The target is a response regulatory domain-containing protein from Hyphomicrobiales.

Target sequence: MNIQSILVVDDDENDQFICEYTIRKYDPSIRILKAFDGSEALDILHRETPDAIILDINMPVMNGFEFLDRYAEEFEVHAPVVAMLTSSHLGKDRERAMQYSFVKSYFEKPLQADHLRIMAELLDE

Starting nanobody (VHH), numbered sequentially along the chain: QVQLQESGGGLVQAGGSLRLSCAASGSIPRKVLMGWYRQAPGKQREFVAISVGSKSEYAGSVKGRFTISRDNAKNTVYLQMNSLEPEDTAVYYCNVWNEDGDYWGQGTQVTVSA

This is the structural model for those sequences.
Amino acid sequence: MNIQSILVVDDDENDQFICEYTIRKYDPSIRILKAFDGSEALDILHRETPDAIILDINMPVMNGFEFLDRYAEEFEVHAPVVAMLTSSHLGKDRERAMQYSFVKSYFEKPLQADHLRIMAELLDE
Amino acid sequence: QVQLQESGGGLVQAGGSLRLSCAASGSIPRKVLMGWYRQAPGKQREFVAISVGSKSEYAGSVKGRFTISRDNAKNTVYLQMNSLEPEDTAVYYCNVWNEDGDYWGQGTQVTVSA
């Protein structure tokens, strides 16, 4: 099953550019939605549900864990694949992120084609 | 359009260093991602390093050994490769990308002998 849409949640314009680059090289037909903080991401998710969310932890306004709490509490239907994409090497961050039932993967930056392949495989499950 | 010319490849012994250069010319957009990929014989092309704005990112296999840098005045991206290993042997490709275009060089051979 092909990924048709991805919401990228990351406050850093350059990290967003890298994600767009990688997604377009992987499959140029994928529709990319962008949110630059957790609050913007929630607004988008109230309007539509993407096949996948790529989520950074360290963001101002509403960080990735605050977003995950709100997403879990406020939505009955979640994107089938939520993948963390972060610079964090802390085992506690990984353990905490993976406790959310909709979080399926934890990747280190930068986004790579193998990450997208893994997410597409998870979407098929 | 954008034309890319790689240079700096060659033969080096394990533990040695090389510096690759990629000069971009033509109608270069204001914001571009510049990067390096490599392809060893019989393998798929793989990501090595990218630079956009002040951000640089690396494949795990080259972190700490390779450094990407840019000279925006010359529209040139560099790859400093230190502590080279035989597994680094590949054709290295320069890539320049934005929303309007995806440009590749013809590649430069790097060979690391034991």
């Amino acid at each position: 099953m092909n990924i048709q849409s991805i919401l990228v949640v990351d406050d850093d314009e350059n990290d967003q550019f890298i994600c767009e680059y990688t997604i377009r090289k992987y499959d140029p037909s994928i529709r990319i939605l962008k949110a630059f903080d957790g609050s913007e991401a929630l607004d988008i998710l109230h309007r539509e549900t993407p096949d996948a969310i790529i989520l950074d932890i360290n963001m101002p306004v509403m960080n990735g864990f605050e977003f995950l709490d709100r997403y879990a509490e406020e939505f009955e239907v979640h994107a089938p694949v939520v993948a963390m994409l972060t610079s964090s090497h802390l085992g506690k961050d990984r353990e905490r992120a993976m406790q959310y039932s909709f979080v399926k993967s934890y990747f280190e930056k930068p986004l790579q084609a193998d990450h997208l392949r893994i997410m597409a495989e998870l979407l098929d499950e | 359009q954008v034309q890319l010319q790689e240079s700096g490849g060659g033969l080096v012994q394990a533990g040695g260093s090389l510096r690759l250069s990629c000069a971009a010319s033509g109608s270069i957009p204001r914001k571009v991602l510049m990067g390096w990929y490599r392809q060893a014989p019989g393998k798929q092309r793989e990501f090595v390093a990218i630079s956009v704005g002040s951000k640089s990112e690396y494949a795990g296999s080259v972190k700490g050994r390779f450094t990407i840098s840019r000279d925006n005045a010359k529209n040139t991206v560099y790859l400093q490769m230190n502590s080279l290993e035989p597994e680094d042997t590949a054709v290295y490709y320069c890539n320049v990308w934005n929303e309007d275009g995806d440009y590749w060089g013809q590649g430069t051979q790097v060979t690391v002998s034991a």

No experimental measurements are used here; all structures and binding effects are computational predictions.

Introducing p.Asp102Glu into the binder lowers its predicted affinity for the target. Asp102, in CDR3, forms a salt bridge with target Lys25. The longer glutamate keeps that bridge, lies against the lysine and adds a hydrogen bond to target Tyr21. Elsewhere, however, binder Tyr37 loses its packing against Tyr21, and binder Lys55 its contact with target Ile18, which may outweigh the local gain. The starting design remains the incumbent, the best design so far and the basis for the next variant.

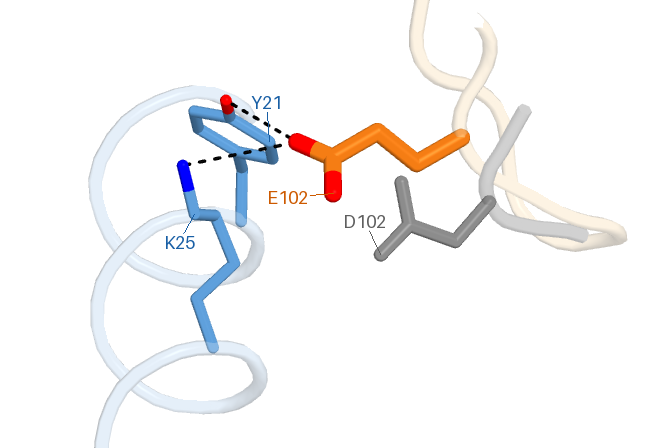
Binder p.Asp102Glu beside target Tyr21 and Lys25, with the old side chain in gray, the new one in orange and target residues in blue. Only one of the repeated predictions is pictured each time, with dashes for its possible hydrogen bonds; a bond that most other predictions lack is treated as absent in the text.

Per the model, p.Glu57Ile probably impairs recognition of the target. Glu57, in CDR2, rests against target Pro110 but sits near the like charge of target Asp15. Isoleucine removes that charge, keeps Pro110 and reaches target Ile18. Binder Ile50 also gains contact with target Tyr21, while binder Lys55 loses Ile18. These changes look mostly favorable and do not readily explain the decline. The substitution is dropped.

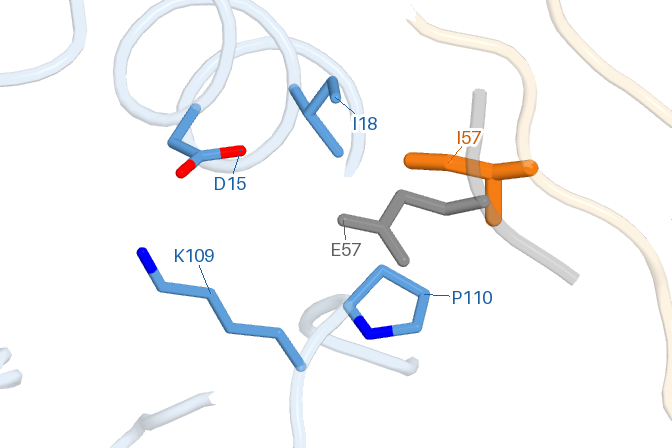
Binder p.Glu57Ile with target Asp15, Ile18, Lys109 and Pro110.

Weaker binding to the target is computed for p.Lys31Thr. In CDR1, Lys31 forms a salt bridge with target Glu13, hydrogen-bonds to Asn14 and lies along Phe17. Threonine only grazes Phe17. It is probably too short to reach the polar partners, and it has no charge to offer Glu13. Lys31 stays.

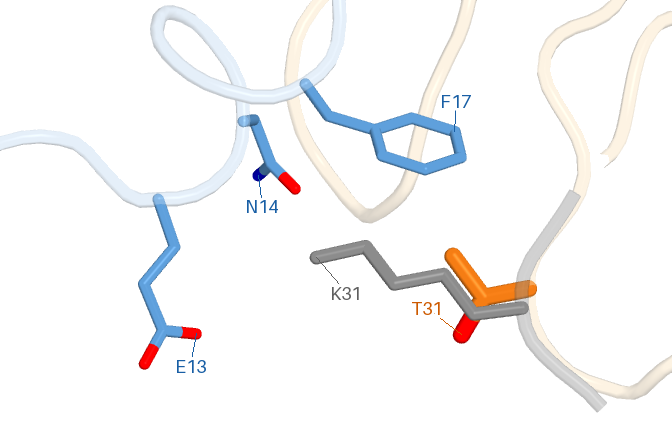
Binder p.Lys31Thr with target Glu13, Asn14 and Phe17.

With p.Glu57Trp in place, predicted binding falls. The indole lies against target Lys109 as well as Pro110, and the like-charge pairing with Asp15 disappears, though no bond to Asp15 replaces it. Binder Lys55 gains packing against target Asp12 but loses Ile18, and binder Tyr37 no longer rests against target Tyr21. The bulky ring may be accommodated at the expense of other contacts. The incumbent is still the starting design.

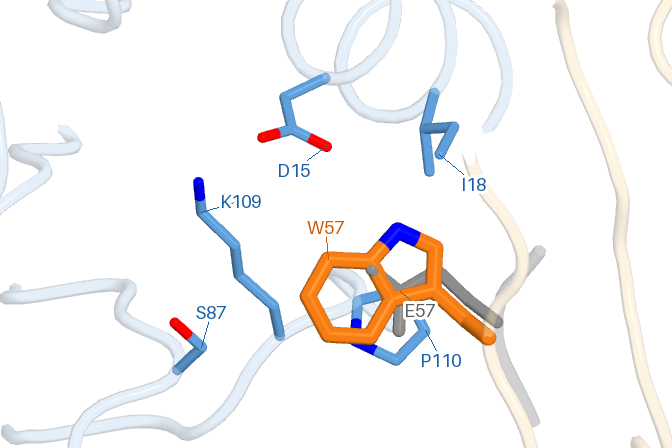
Binder p.Glu57Trp with target Asp15, Ile18, Ser87, Lys109 and Pro110.

According to the structural model, p.Glu99Arg increases binding to the target. Glu99 places a negative charge in CDR3 close to target Glu20. Arginine turns this into a salt bridge, and its long side chain also lies against Glu20 and Phe17. It comes near the positive charge of target Lys34, but exchanging repulsion for attraction at Glu20, with the added packing, appears to outweigh that cost. This variant becomes the incumbent.

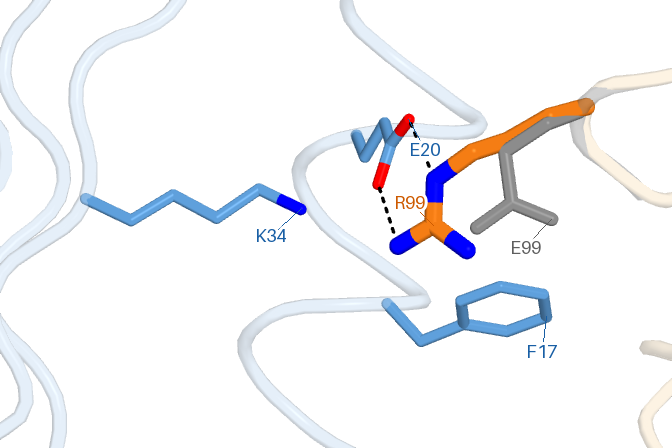
Binder p.Glu99Arg with target Phe17, Glu20 and Lys34.

The p.Asp102Ser variant is predicted to be less able to bind the target than the new incumbent. Serine is short and neutral, and it makes no lasting target contact where aspartate paired with Lys25. Loss of the salt bridge is the likely cause. Since glutamate also fares worse, both the charge and the length of Asp102 seem to matter, and it is retained.

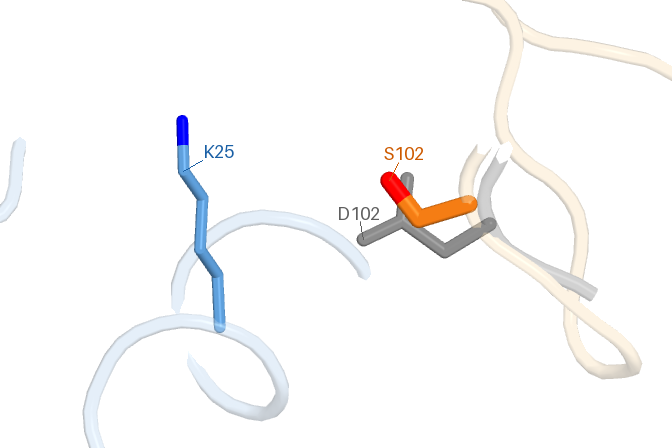
Binder p.Asp102Ser with target Lys25.

Introducing p.Tyr58Leu into the binder keeps its predicted affinity about the same. Tyr58, in CDR2, only brushes target Pro110, and leucine has no persistent contact with the target. The aromatic ring apparently contributes little to the interface. With no clear gain, the substitution is not adopted.

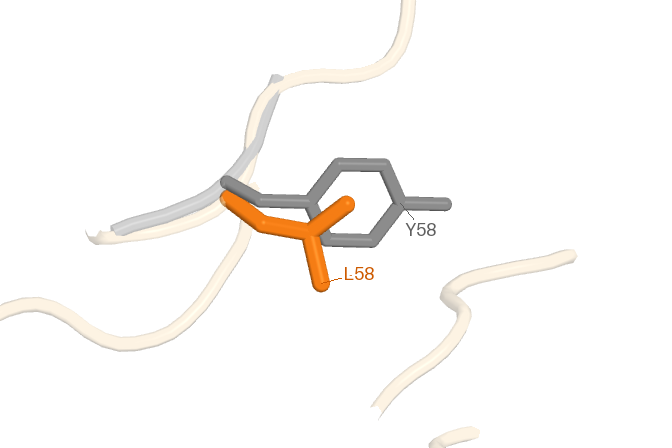
Binder p.Tyr58Leu, with no target residue near enough to be drawn.

Per the model, p.Leu33Phe probably impairs recognition of the target severely. Leu33, in CDR1, nestles against Phe17, Ile18 and Tyr21, a hydrophobic patch on a target helix. With phenylalanine, the binder cannot be placed reliably on the target, so the new contacts are unknown. A plausible inference is that a larger, rigid ring does not fit the space that leucine fills. Leu33 stays.

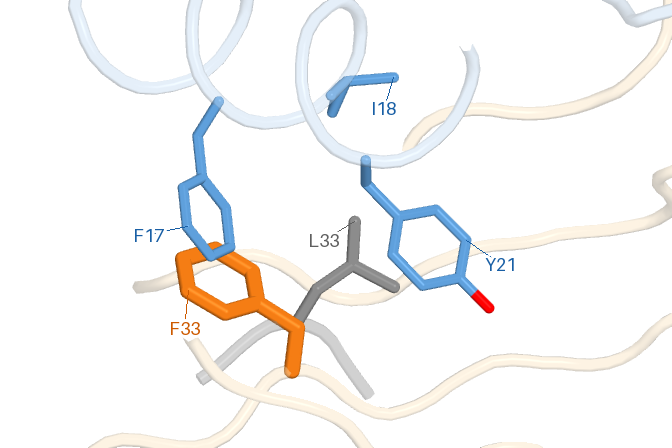
Binder p.Leu33Phe with target Phe17, Ile18 and Tyr21.

The computed result for p.Trp97Tyr is weaker binding. In the incumbent, Trp97 of CDR3 covers target Phe17, Glu20 and Tyr21. The smaller tyrosine keeps the aromatic partners but loses Glu20, and binder Leu33 and Arg99 both lose contact with Phe17. The broad indole may therefore support neighboring contacts as well as making its own. The incumbent is unchanged.

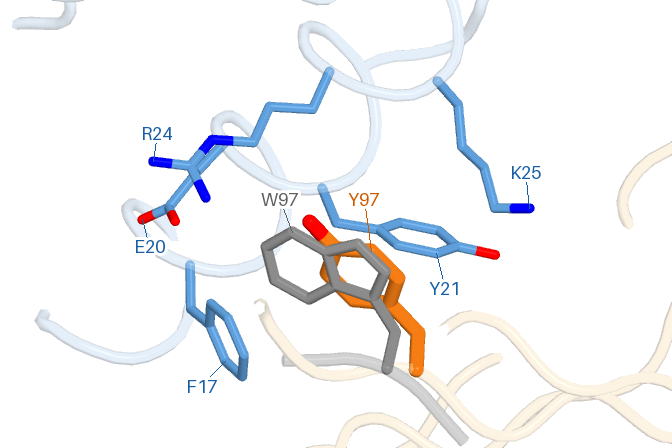
Binder p.Trp97Tyr with target Phe17, Glu20, Tyr21, Arg24 and Lys25.

With p.Asn95Gly in place, modelled binding falls. Asn95, at the base of CDR3, hydrogen-bonds to target Tyr21, as does framework Tyr37 of the binder. Glycine makes no stable target contact, and the Tyr37 bond disappears too. Binder Trp97 picks up a hydrogen bond to Tyr21 but loses its packing against target Phe17 and Glu20. This suggests that Asn95 helps organize the binder around Tyr21, and it is kept.

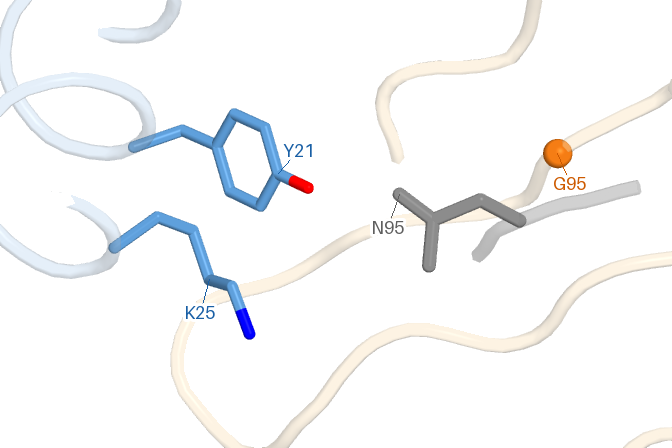
Binder p.Asn95Gly with target Tyr21 and Lys25.

According to the structural model, p.Tyr58Asn leaves binding essentially unaffected. Like the tyrosine it replaces, asparagine only skims target Pro110. Aromatic, aliphatic and small polar residues thus perform alike at this CDR2 position, consistent with a site at the margin of the interface. The incumbent keeps Tyr58.

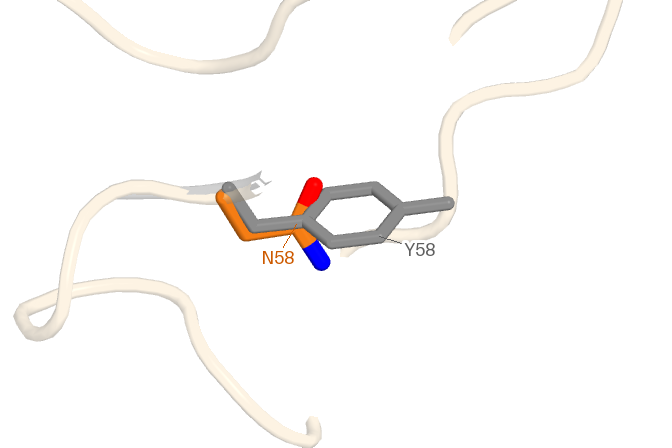
Binder p.Tyr58Asn, shown without target residues because none lies close enough.

The p.Asn95Pro variant is predicted to be far less able to bind the target. Proline makes only glancing contact with target Tyr21, and the hydrogen bonds from both Asn95 and binder Tyr37 are lost. Glycine loses these bonds too, so the larger penalty may reflect proline's constrained backbone distorting the base of CDR3. The variant is set aside.

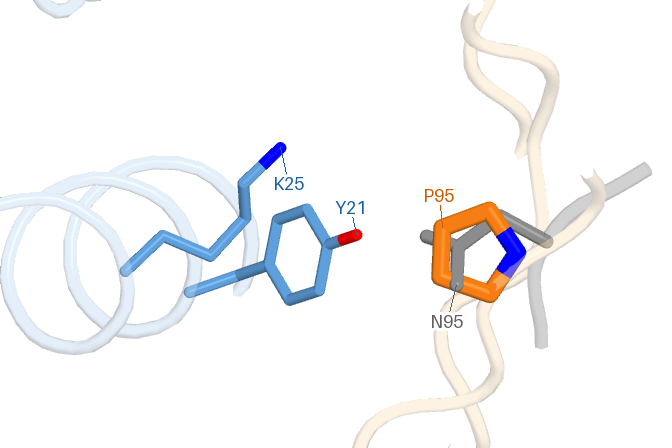
Binder p.Asn95Pro with target Tyr21 and Lys25.

Introducing p.Ser54His into the binder leaves its expected affinity roughly where it was. Ser54, in CDR2, has only slight contact with target Asn14, and the same is true of histidine. The larger ring seems to find neither a partner nor an obstacle, and it is not carried forward.

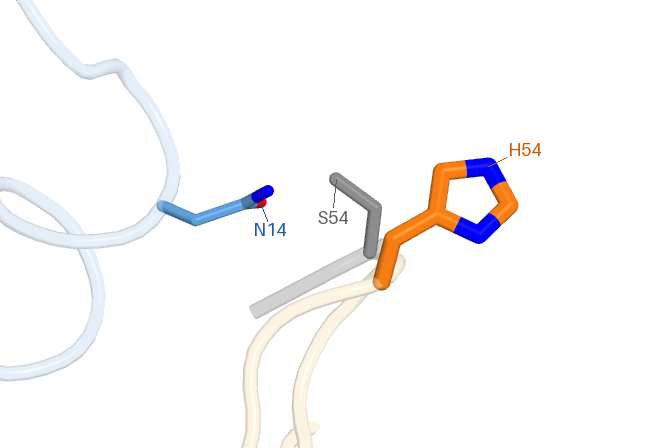
Binder p.Ser54His with target Asn14.

Per the model, p.Val32Ile probably leaves recognition of the target intact. Although it lies between Lys31 and Leu33 in CDR1, Val32 scarcely meets target Phe17. Isoleucine's extra carbon does not strengthen that contact, presumably because it adds little surface facing the target. The incumbent still carries p.Glu99Arg alone.

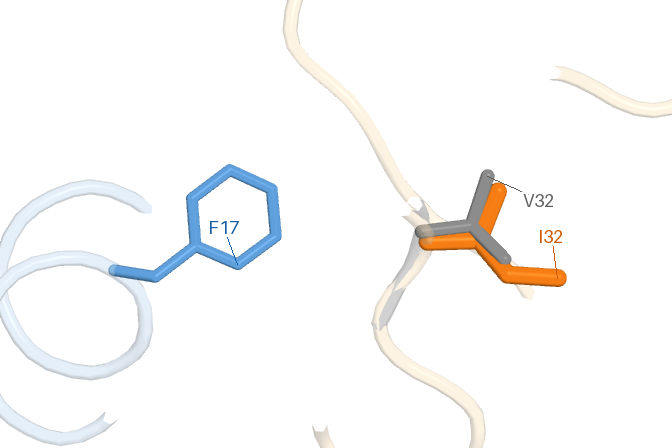
Binder p.Val32Ile with target Phe17.

Tighter binding to the target is computed for p.Glu57Tyr. Where glutamate faced target Asp15 with a like charge, tyrosine forms a hydrogen bond to it. It also keeps Pro110 and adds packing against target Ile18 and Lys109. Isoleucine and tryptophan remove the charge too, but each reaches only part of this surface and neither bonds to Asp15. The advantage therefore probably comes from a suitably sized ring combined with a polar tip. The incumbent becomes p.Glu57Tyr/p.Glu99Arg.

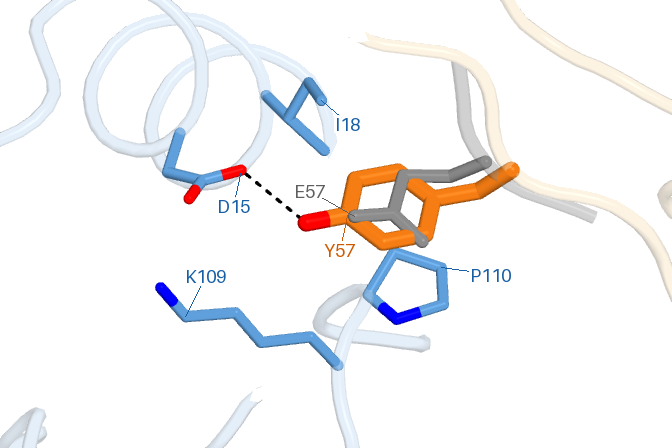
Binder p.Glu57Tyr with target Asp15, Ile18, Lys109 and Pro110.

With p.Val52Ala in place, predicted binding drops. Val52, in CDR2, sits against target Asn14, Phe17 and Ile18, whereas alanine only grazes Asn14 and Ile18. Binder Lys31 loses its hydrogen bond to Asn14 and its contact with Phe17, and binder Leu33 exchanges target Tyr21 for Asn14. Binder Lys63 gains a salt bridge with target Glu108, while binder Lys55 approaches the like charge of target Lys109. These scattered changes suggest that the binder settles differently without valine's bulk. Val52 is retained.

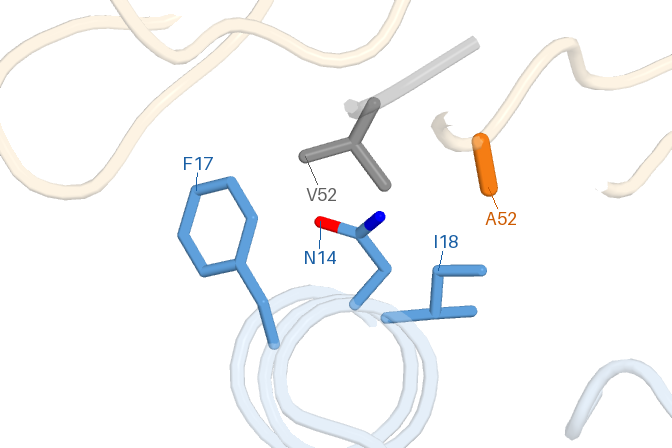
Binder p.Val52Ala with target Asn14, Phe17 and Ile18.

According to the structural model, p.Tyr57Lys sharply decreases binding to the target. Lysine keeps only the contact with target Pro110, giving up the hydrogen bond to Asp15 and the packing against Ile18 and Lys109. Despite its opposite charge, it forms no salt bridge with Asp15. A flexible, positive side chain appears to be a poor substitute for the phenol ring, and Tyr57 stays.

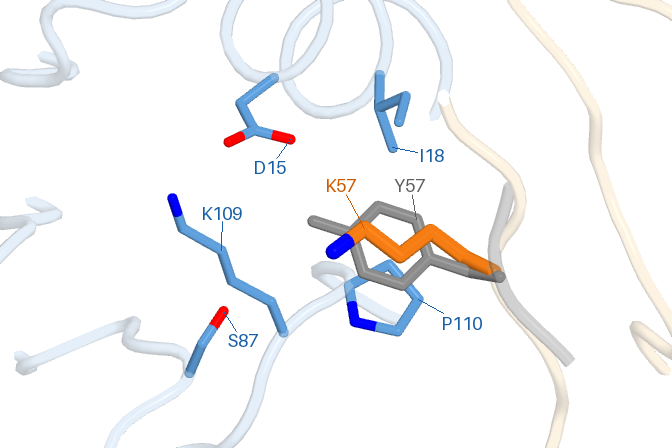
Binder p.Tyr57Lys with target Asp15, Ile18, Ser87, Lys109 and Pro110.

The p.Gly53Ser variant is predicted to be about as able to bind the target as the incumbent. Gly53, in CDR2, is only marginally in contact with target Asn14, and serine adds no hydrogen bond to it. The loop seems to tolerate a small side chain without benefiting from it, so the incumbent stands.

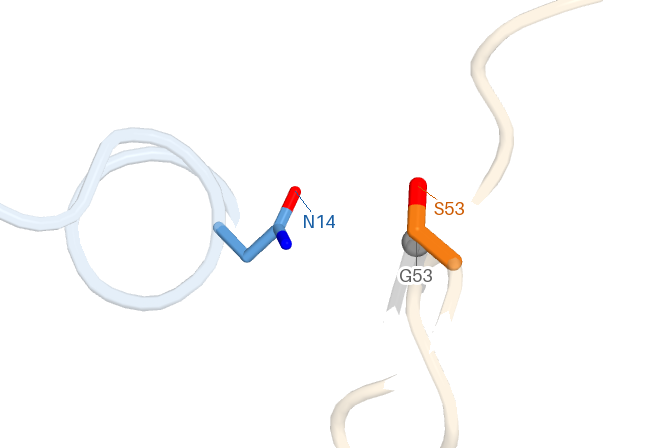
Binder p.Gly53Ser with target Asn14.

Introducing p.Leu33His into the binder greatly lowers its predicted affinity. Leucine's packing against target Phe17, Ile18 and Tyr21 gives way to a complex too uncertain for contacts to be read. Histidine's polarity may suit this patch poorly, but nonpolar phenylalanine has a similar effect, so the flat, rigid ring they share is the more general explanation. Leu33 is kept.

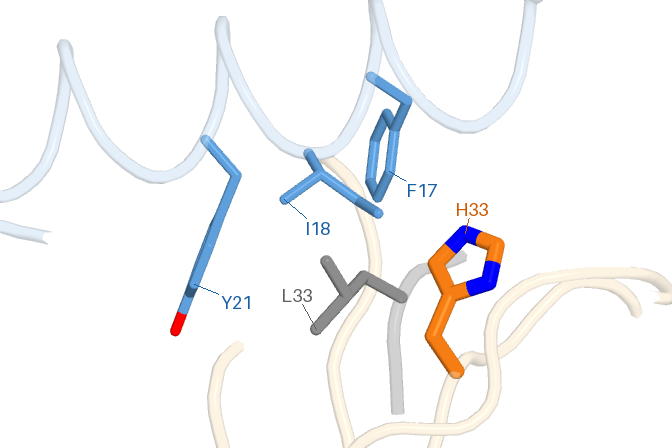
Binder p.Leu33His with target Phe17, Ile18 and Tyr21.

The best design overall is p.Glu57Tyr/p.Glu99Arg. It is predicted to bind better than the starting nanobody, and its interface is modelled with moderate confidence.

Final sequence: QVQLQESGGGLVQAGGSLRLSCAASGSIPRKVLMGWYRQAPGKQREFVAISVGSKSYYAGSVKGRFTISRDNAKNTVYLQMNSLEPEDTAVYYCNVWNRDGDYWGQGTQVTVSA

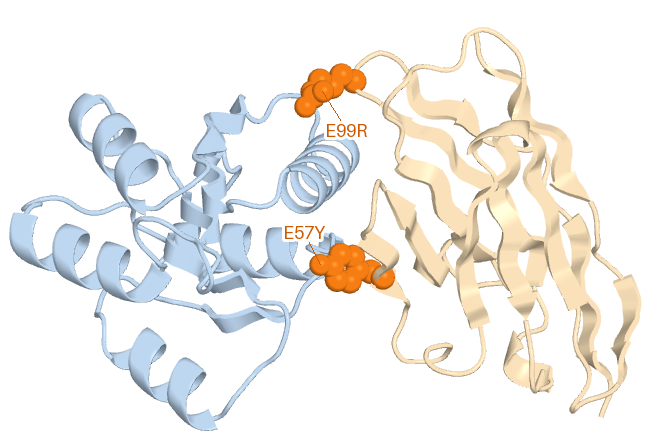
The final complex, with the target in pale blue, the binder in pale orange and the substituted side chains, Tyr57 and Arg99, as orange spheres.

The predictions favor a binder that closely covers the target's helical patch of Phe17, Ile18 and Tyr21. This calls for leucine at binder position 33, valine's branched bulk at 52 and a broad tryptophan at 97, while Asn95 and Tyr37 hydrogen-bond to Tyr21. Binder Ile50 and Phe47 also touch target Ile18 and Pro110, respectively, but are untested.

Around this core, the predictions favor complementary charges of suitable reach: binder Lys31 for target Glu13, Arg99 for Glu20 and Asp102 for Lys25. The untested binder Lys55 likewise pairs with target Asp12 and Asp15. Position 57 does best with tyrosine, which bonds to target Asp15 while lying against Ile18, Lys109 and Pro110.

The predictions disfavor rings at binder position 33, glycine and especially proline at 95, smaller side chains at 31, 52 and 97, and an acid at 99. They also disfavor glutamate or serine at 102, and glutamate, isoleucine, tryptophan or lysine at 57. Positions 32, 53, 54 and 58 tolerate the substitutions tried but gain nothing clear from them.